Shaping a minibinder for a Pseudomonas immunity protein

The site on this Pseudomonas immunity protein poses a problem of mixed chemistry. Its largely helical surface sets aromatic rings and a proline among arginines, acids and small polar groups, so a partner must cover greasy patches without stranding the charges beside them. Here a 91-residue minibinder meets it with its third and fourth helices. The structures are computed, and every verdict on binding is deduced from them without any measurement.

The target sequence is: MNHIKDIIINESIADVLTALAPISSQPRIDRLYTSYRFEALGTGELWNTYEKLIIDGVLARDERGRATKGPNWKEPDFITQEKYSLTEE

The starting binder is: SELRKLYNLIKSARNYEDAKEVLKQIRKILSSDLPLSPEEREVLEALAVYLEVLIKRSGGNISEEEFEVIREHVAKKVEDVIEFYEKRMNQ

In silico complex, binder last:
């Protein structure tokens, strides 16, 4: 995604994690939020949302503890509405 | 161990200066010969980046409540690294 900064800044944490967690490690996502939306870590909102999405079945964990798509996973609206895919996907 | 020392520094951290000591210890571990896996290293590197930004941005203005939240999450990540590391070293 070439618009990663704008996505981090503008979209809900839940939607960003739903889209990115199945394809990026948690430390990499933490680094993105550190760079572009730092307060999400300081308040605990990023980490708590990650766990909530797993509890809700939107995400799941594989045998190594990495996030995968869960049984309730669905593509977030910013993807289905092509909000950011004008030139880079 | 250096990882246990890091954990203890995090759990006892109360202020901005303590956060600097935590960052220093992470950097020491990352530059050492400790045989971290790529996954363990990635976690510690992300924590170092986070703490570096926290220190630069806060200027000592982080609330006690916010600091406690940060401390608990950072401690959890290091605890997971320790658990994974020790299992590998005992195999």
């Amino acid at each position: 995604m070439n618009h990663i900064k704008d996505i981090i800044i503008n979209e809900s944490i839940a939607d960003v994690l739903t889209a990115l967690a199945p394809i990026s490690s948690q430390p990499r996502i933490d680094r993105l939020y550190t760079s572009y939306r730092f307060e999400a870590l300081g308040t605990g909102e990023l980490w708590n949302t990650y766990e909530k999405l797993i509890i809700d079945g939107v995400l799941a964990r594989d045998e190594r503890g990495r996030a995968t798509k869960g049984p309730n996973w669905k593509e977030p609206d910013f993807i289905t509405q092509e909000k950011y895919s004008l030139t880079e996907e | 161990s250096e990882l246990r020392k890091l954990y203890n520094l995090i759990k006892s951290a109360r202020n901005y200066e303590d956060a600097k000591e935590v960052l220093k210890q992470i950097r020491k571990i990352l530059s050492s010969d400790l045989p971290l896996s790529p996954e363990e290293r990635e976690v510690l590197e992300a924590l170092a980046v986070y703490l570096e930004v926290l220190i630069k941005r806060s200027g000592g203005n982080i609330s006690e409540e916010e600091f406690e939240v940060i401390r608990e999450h950072v401690a959890k990540k290091v605890e997971d690294v320790i658990e994974f590391y020790e299992k590998r070293m005992n195999q």

Each step changes the baseline, the best design so far, which at first is the starting binder.

The first step is L54Y/E66M. Binder L54 rests against target F38, while binder E66 grazes target G42 and T43. The sequence containing both changes is predicted to bind more loosely. It has no reliable placement on the target. Tyrosine may crowd F38, or the lost acid may matter, but the two effects cannot be separated.

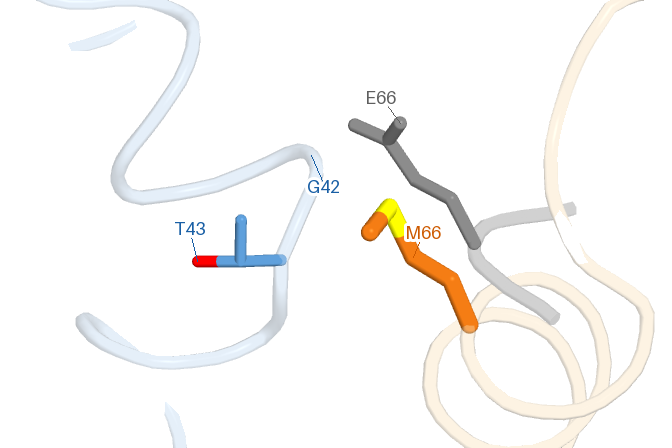
E66M beside target G42 and T43, with the old side chain in gray, the new one in orange and target residues in blue. Each close-up shows one of several predicted models, with close polar atoms joined by dashes; some don't hold up in repeat predictions, and the text doesn't count them.

H73Q replaces a histidine on the fourth helix that lies against target W47. This binder is predicted to underperform the baseline badly, and its position becomes uncertain. In this setting, a flexible amide may fail to reproduce the fit of a flat ring against tryptophan.

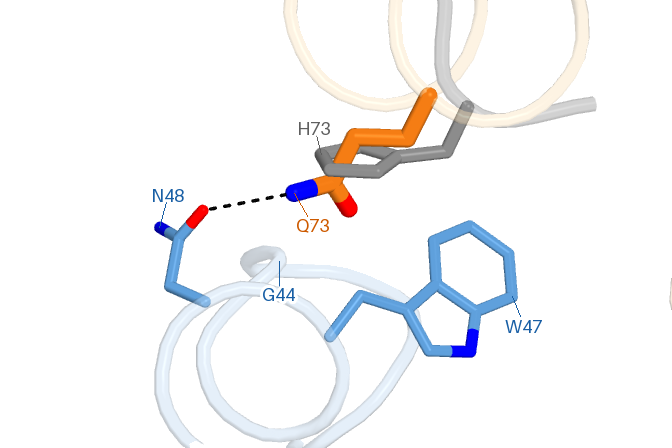
H73Q with target G44, W47 and N48.

Y50Q/E66L changes binder Y50, which covers target F38 and L41, along with E66 at the edge of target G42 and T43. The variant looks like a far worse binder in the prediction, with no dependable docking. Losing an aromatic ring from a hydrophobic patch is a plausible cause, though the leucine could also be responsible.

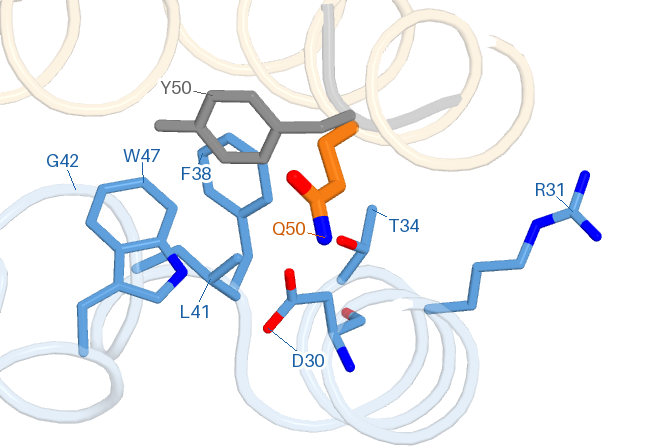
Y50Q, laid onto the earlier design's pose, near target F38, L41 and W47.

V43T alters a third-helix valine that sits against target P27. The resulting sequence is expected to bind more loosely. Threonine only brushes the proline, suggesting that swapping a methyl for a hydroxyl gives up a nonpolar contact useful to this design.

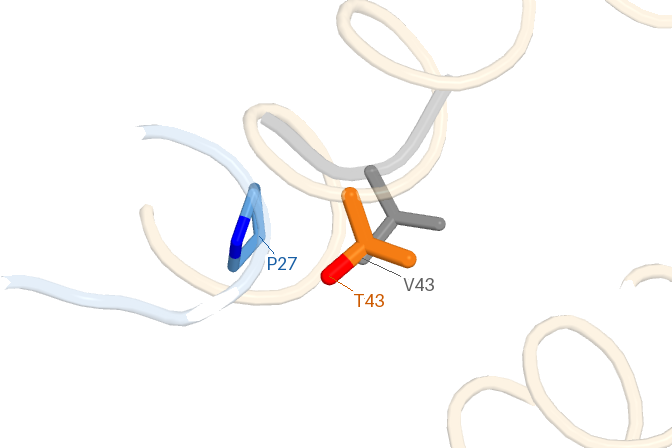
V43T beside target P27.

E66Y puts an aromatic ring in place of the glutamate that skims target G42 and T43. The binder is computed to fall far below the baseline and finds no convincing pose. So faint an original contact explains little, although the position may need its charge or have little room for a ring.

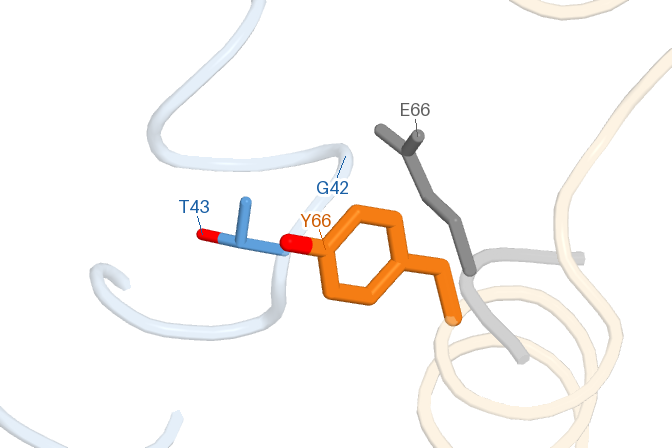
E66Y with target G42 and T43.

V53T changes a third-helix valine that touches target T34 and F38. The variant looks like a better binder in the model and becomes the baseline. Threonine keeps both contacts, while elsewhere binder E42 loses its salt bridge to target R28. These contacts do not explain the gain, though a hydroxyl on a valine-sized frame may suit the border between polar T34 and nonpolar F38.

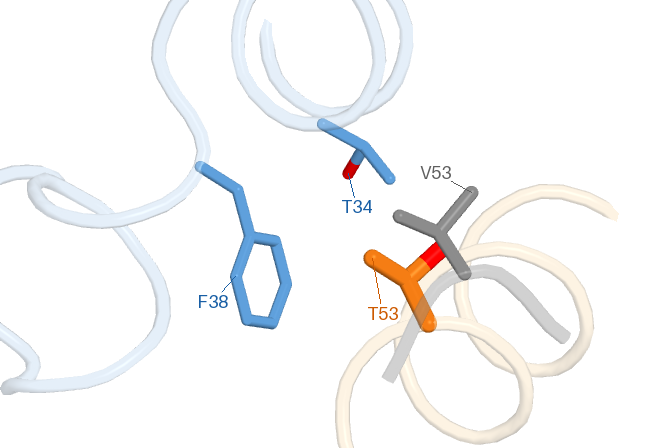
V53T against target T34 and F38.

H73M removes the histidine that, in this baseline, both touches target W47 and hydrogen-bonds to target N48. The sequence is predicted to bind far more loosely, and no trustworthy complex emerges. Methionine offers nonpolar surface but is a poor hydrogen-bonding partner, which may be a handicap so near N48.

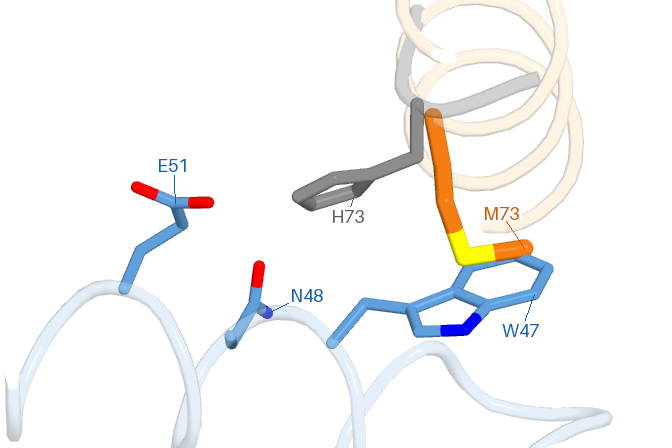
H73M, laid onto the earlier design's pose, with target W47, N48 and E51.

V49Y enlarges a third-helix valine whose contact is target T34. This binder is predicted to outbind the baseline and takes its place, carrying V53T along. The tyrosine keeps T34, reaches target R31 and hydrogen-bonds to target S35, while binder E45 gains a hydrogen bond to R31 involving the backbone. The ring probably helps by covering more of the target helix and delivering a hydroxyl to a polar partner.

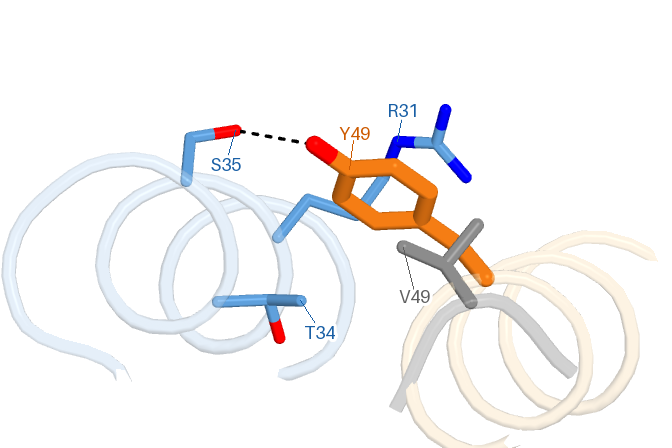
V49Y with target R31, T34 and S35.

L54I/K77Q changes binder L54, which meets target F38, and binder K77, which forms a salt bridge with target D30 and lies along W47. The variant looks much worse in the prediction. Isoleucine still meets F38, but glutamine leaves W47 and scarcely reaches D30. New contacts from binder Y50 to target T34 and binder H73 to target W47 do not compensate. The lost charge pair is the likelier cause, though neither change is isolated.

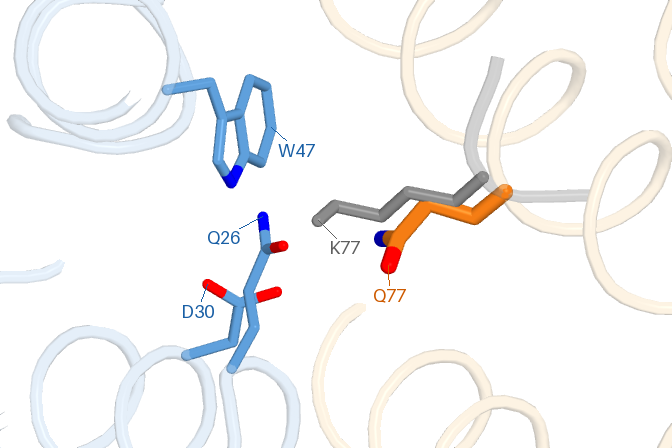
K77Q near target Q26, D30 and W47.

H73Q/K77R changes two binder residues that touch target W47, the lysine also pairing with target D30. The sequence is expected to bind with about unchanged tightness, so the baseline stays. Both new side chains touch W47, and arginine preserves the salt bridge. Glutamine at 73, so costly in the starting binder, is tolerated here, perhaps because of the arginine or the changes already adopted.

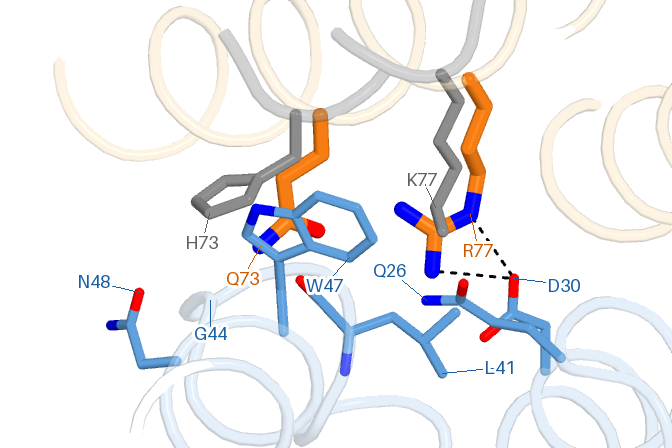
H73Q and K77R with target residues including D30, W47 and N48.

E42Y replaces a third-helix glutamate that hydrogen-bonds to target S25 and rests on P27. The binder is predicted to underperform the baseline by a wide margin and cannot be placed with confidence. With target R28 and R31 nearby, a compact acid probably suits this corner better than a bulky neutral ring.

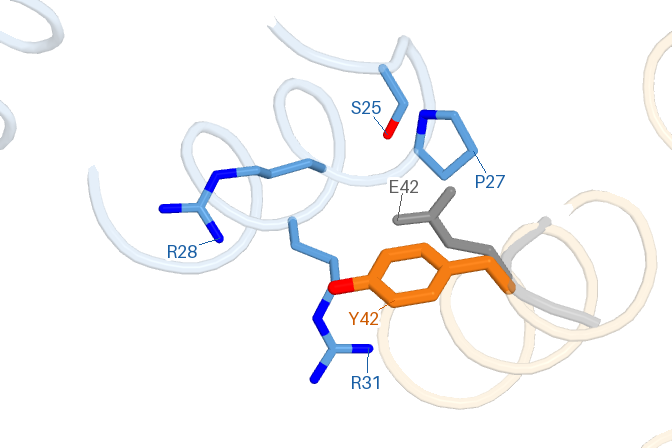
E42Y, laid onto the earlier design's pose, with target S25, P27, R28 and R31.

F84E changes a phenylalanine late in the fourth helix that just reaches target R64. The modelled variant looks neither better nor worse and is not kept. The glutamate makes no lasting contact with the target, so an opposite charge in the neighborhood is evidently not enough to form a salt bridge.

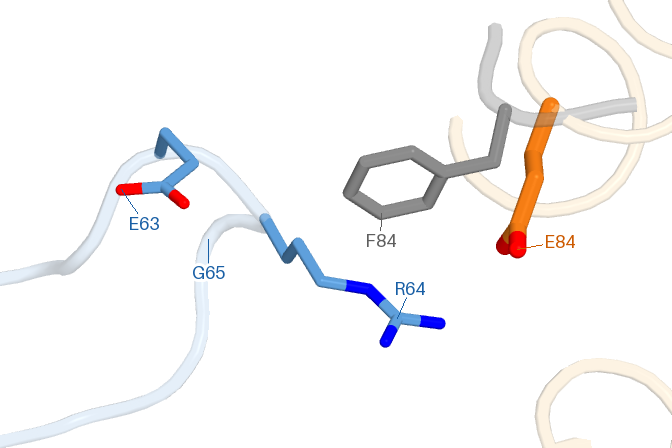
F84E near target E63, R64 and G65.

K77R alone changes the lysine that pairs with target D30 and touches W47. The sequence is predicted to bind about as tightly as the baseline, which keeps its lysine. Arginine holds the salt bridge and trades W47 for target Q26. Positive charge thus seems to matter more here than the exact side chain.

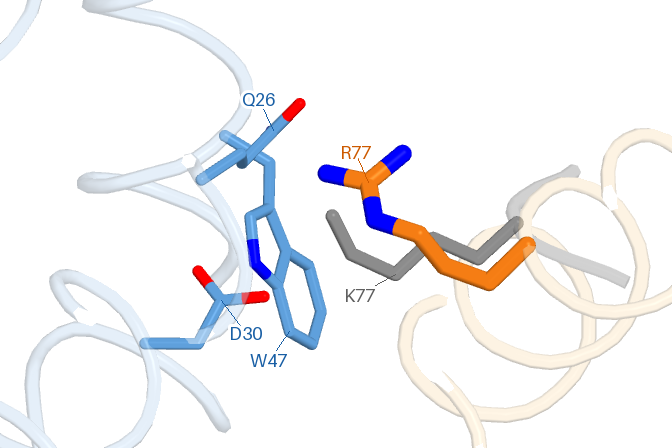
K77R with target Q26, D30 and W47.

V43T/F67L combines a change at binder V43, which touches target P27, with one at binder F67, a fourth-helix residue without any regular target contact. This binder is computed to outbind the baseline, and both changes are carried forward. Threonine again only brushes P27, and leucine stays off the target. Elsewhere, binder V69 gains target G44 and binder V74 gains target W47, while the hydrogen bond from binder E45 to target R31 disappears. The smaller leucine may let the fourth helix settle differently. Yet F67L is never tested alone, and V43T, unfavorable earlier, now sits in a different background, so the credit belongs to the pair.

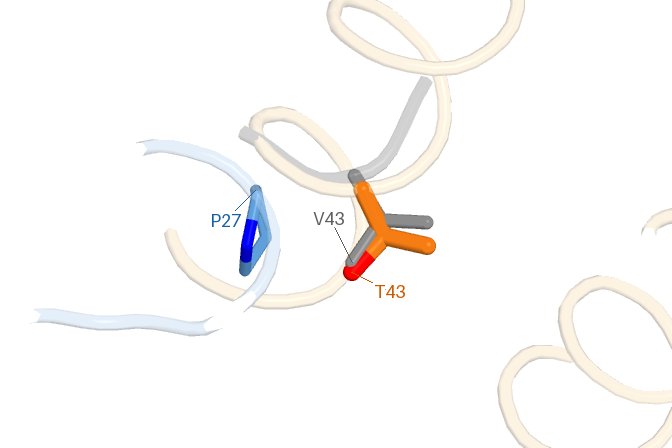
V43T next to target P27.

E66H replaces the glutamate that now lies against target G42. The variant looks like a far worse binder in the calculation. Histidine turns up against target P27 and hydrogen-bonds to D30, well away from G42, which suggests that the binder has shifted. The glutamate may help favor the original arrangement, and a new hydrogen bond does not make up for its loss.

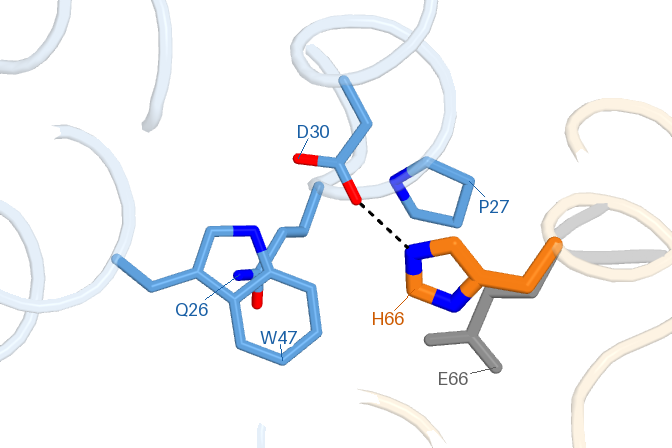
E66H, with the old binder laid onto the new pose, near target Q26, P27, D30 and W47.

Y49R replaces the tyrosine that covers target R31 and T34 and hydrogen-bonds to S35. The sequence is predicted to bind far more loosely, and its docking becomes unreliable. Arginine gives up the ring and brings positive charge next to R31, and both probably count against it.

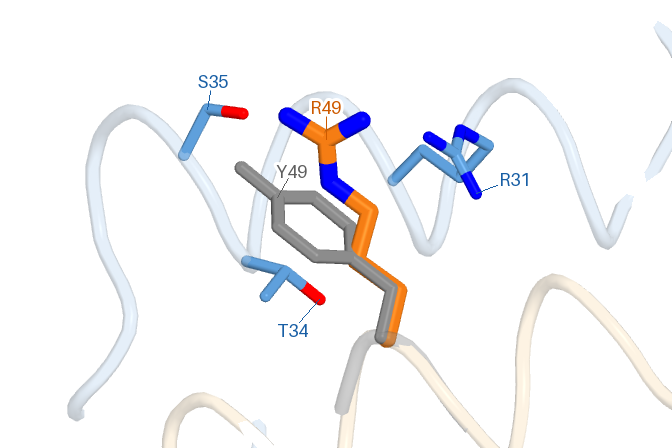
Y49R, laid onto the earlier design's pose, with target R31, T34 and S35.

E39M/A46G alters two third-helix residues: E39 forms a salt bridge with target R64, and A46 nestles against target P27 and R31. The binder is expected to trail the baseline badly. Neither replacement keeps a consistent contact with the target. Methionine cannot pair with a charge, and glycine removes a methyl group and tends to loosen a helix, so either could account for the decline.

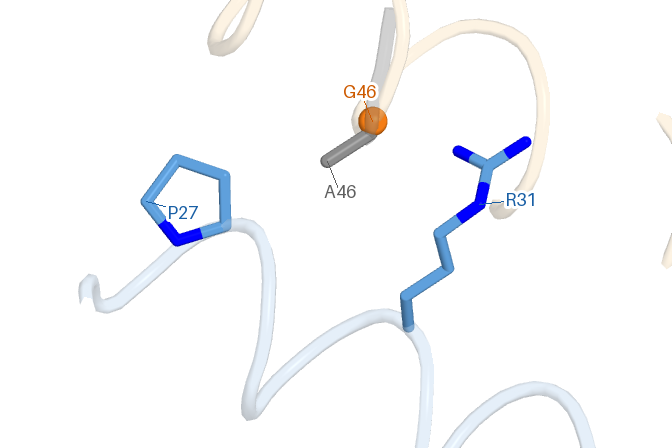
A46G beside target P27 and R31.

E42K reverses the charge of a glutamate that hydrogen-bonds to target S25, touches P27 and, in this baseline, again pairs with R28. The variant looks far worse in the prediction and has no well-defined pose. Attraction to R28 presumably becomes repulsion, which agrees with the tyrosine result in pointing to an acid here.

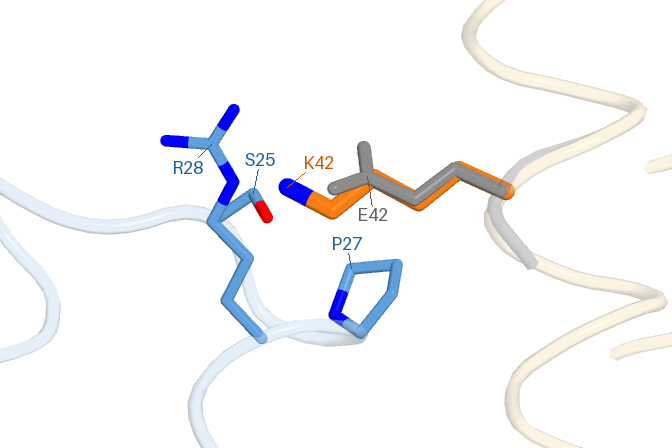
E42K, laid onto the earlier design's pose, with target S25, P27 and R28.

E39A/E45R removes two binder acids, E39 paired with target R64 and E45 in light contact with target R31. The sequence is predicted to bind far more loosely, and its placement is doubtful. A lost salt bridge and a new positive charge near R31 are both plausible causes, and this step cannot distinguish them.

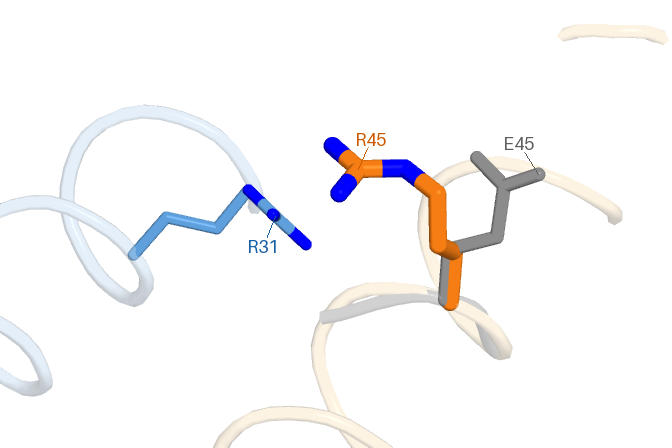
E45R, laid onto the earlier design's pose, near target R31.

The best design overall carries V43T/V49Y/V53T/F67L. It is predicted to bind far better than the starting binder, and its interface is modelled with confidence.

Its sequence is: SELRKLYNLIKSARNYEDAKEVLKQIRKILSSDLPLSPEERETLEALAYYLETLIKRSGGNISEEELEVIREHVAKKVEDVIEFYEKRMNQ

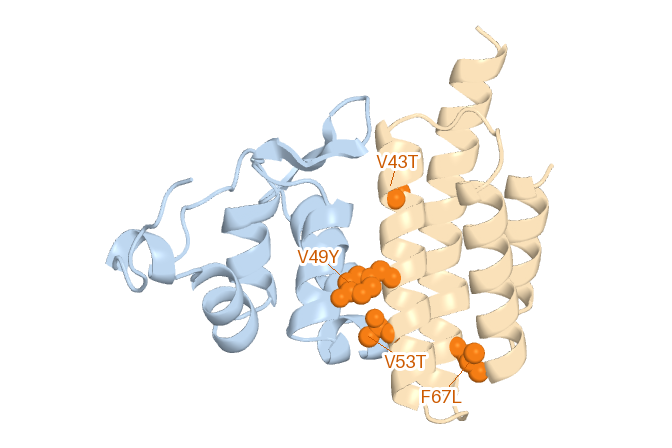
The final complex, with the target in pale blue, the binder in pale orange and the side chains that differ from the start as orange spheres.

The predictions favor a binder that covers the target's aromatic residues and complements the charges around them. On the binder's third helix, Y50, L54 and R57 surround target F38, and threonine at 53 is preferred to valine where F38 meets T34. Tyrosine at 49 spans target R31 and T34 and reaches S35, while the small A46 fits against target P27 and R31. On the fourth helix, binder V69, H73, V74 and K77 gather around target W47, which Y50 also touches. Histidine is the safest choice at 73, where it can hydrogen-bond to target N48.

Among the charges, the models favor glutamate at binder 42 for target S25 and R28, and lysine or arginine at 77 for target D30. Glutamate at 39, facing target R64, is also worth keeping, although it was only changed in pairs. Every variant lacking E66 is predicted to be worse despite that residue's modest contact, whereas position 84 tolerates an acid in place of its ring. Threonine at 43 is supported only together with leucine at 67. The predictions argue against positive charge facing target R28 or R31, against neutralizing the salt bridges, and against stripping side chains that cover P27, F38 or W47 without making up the contact elsewhere.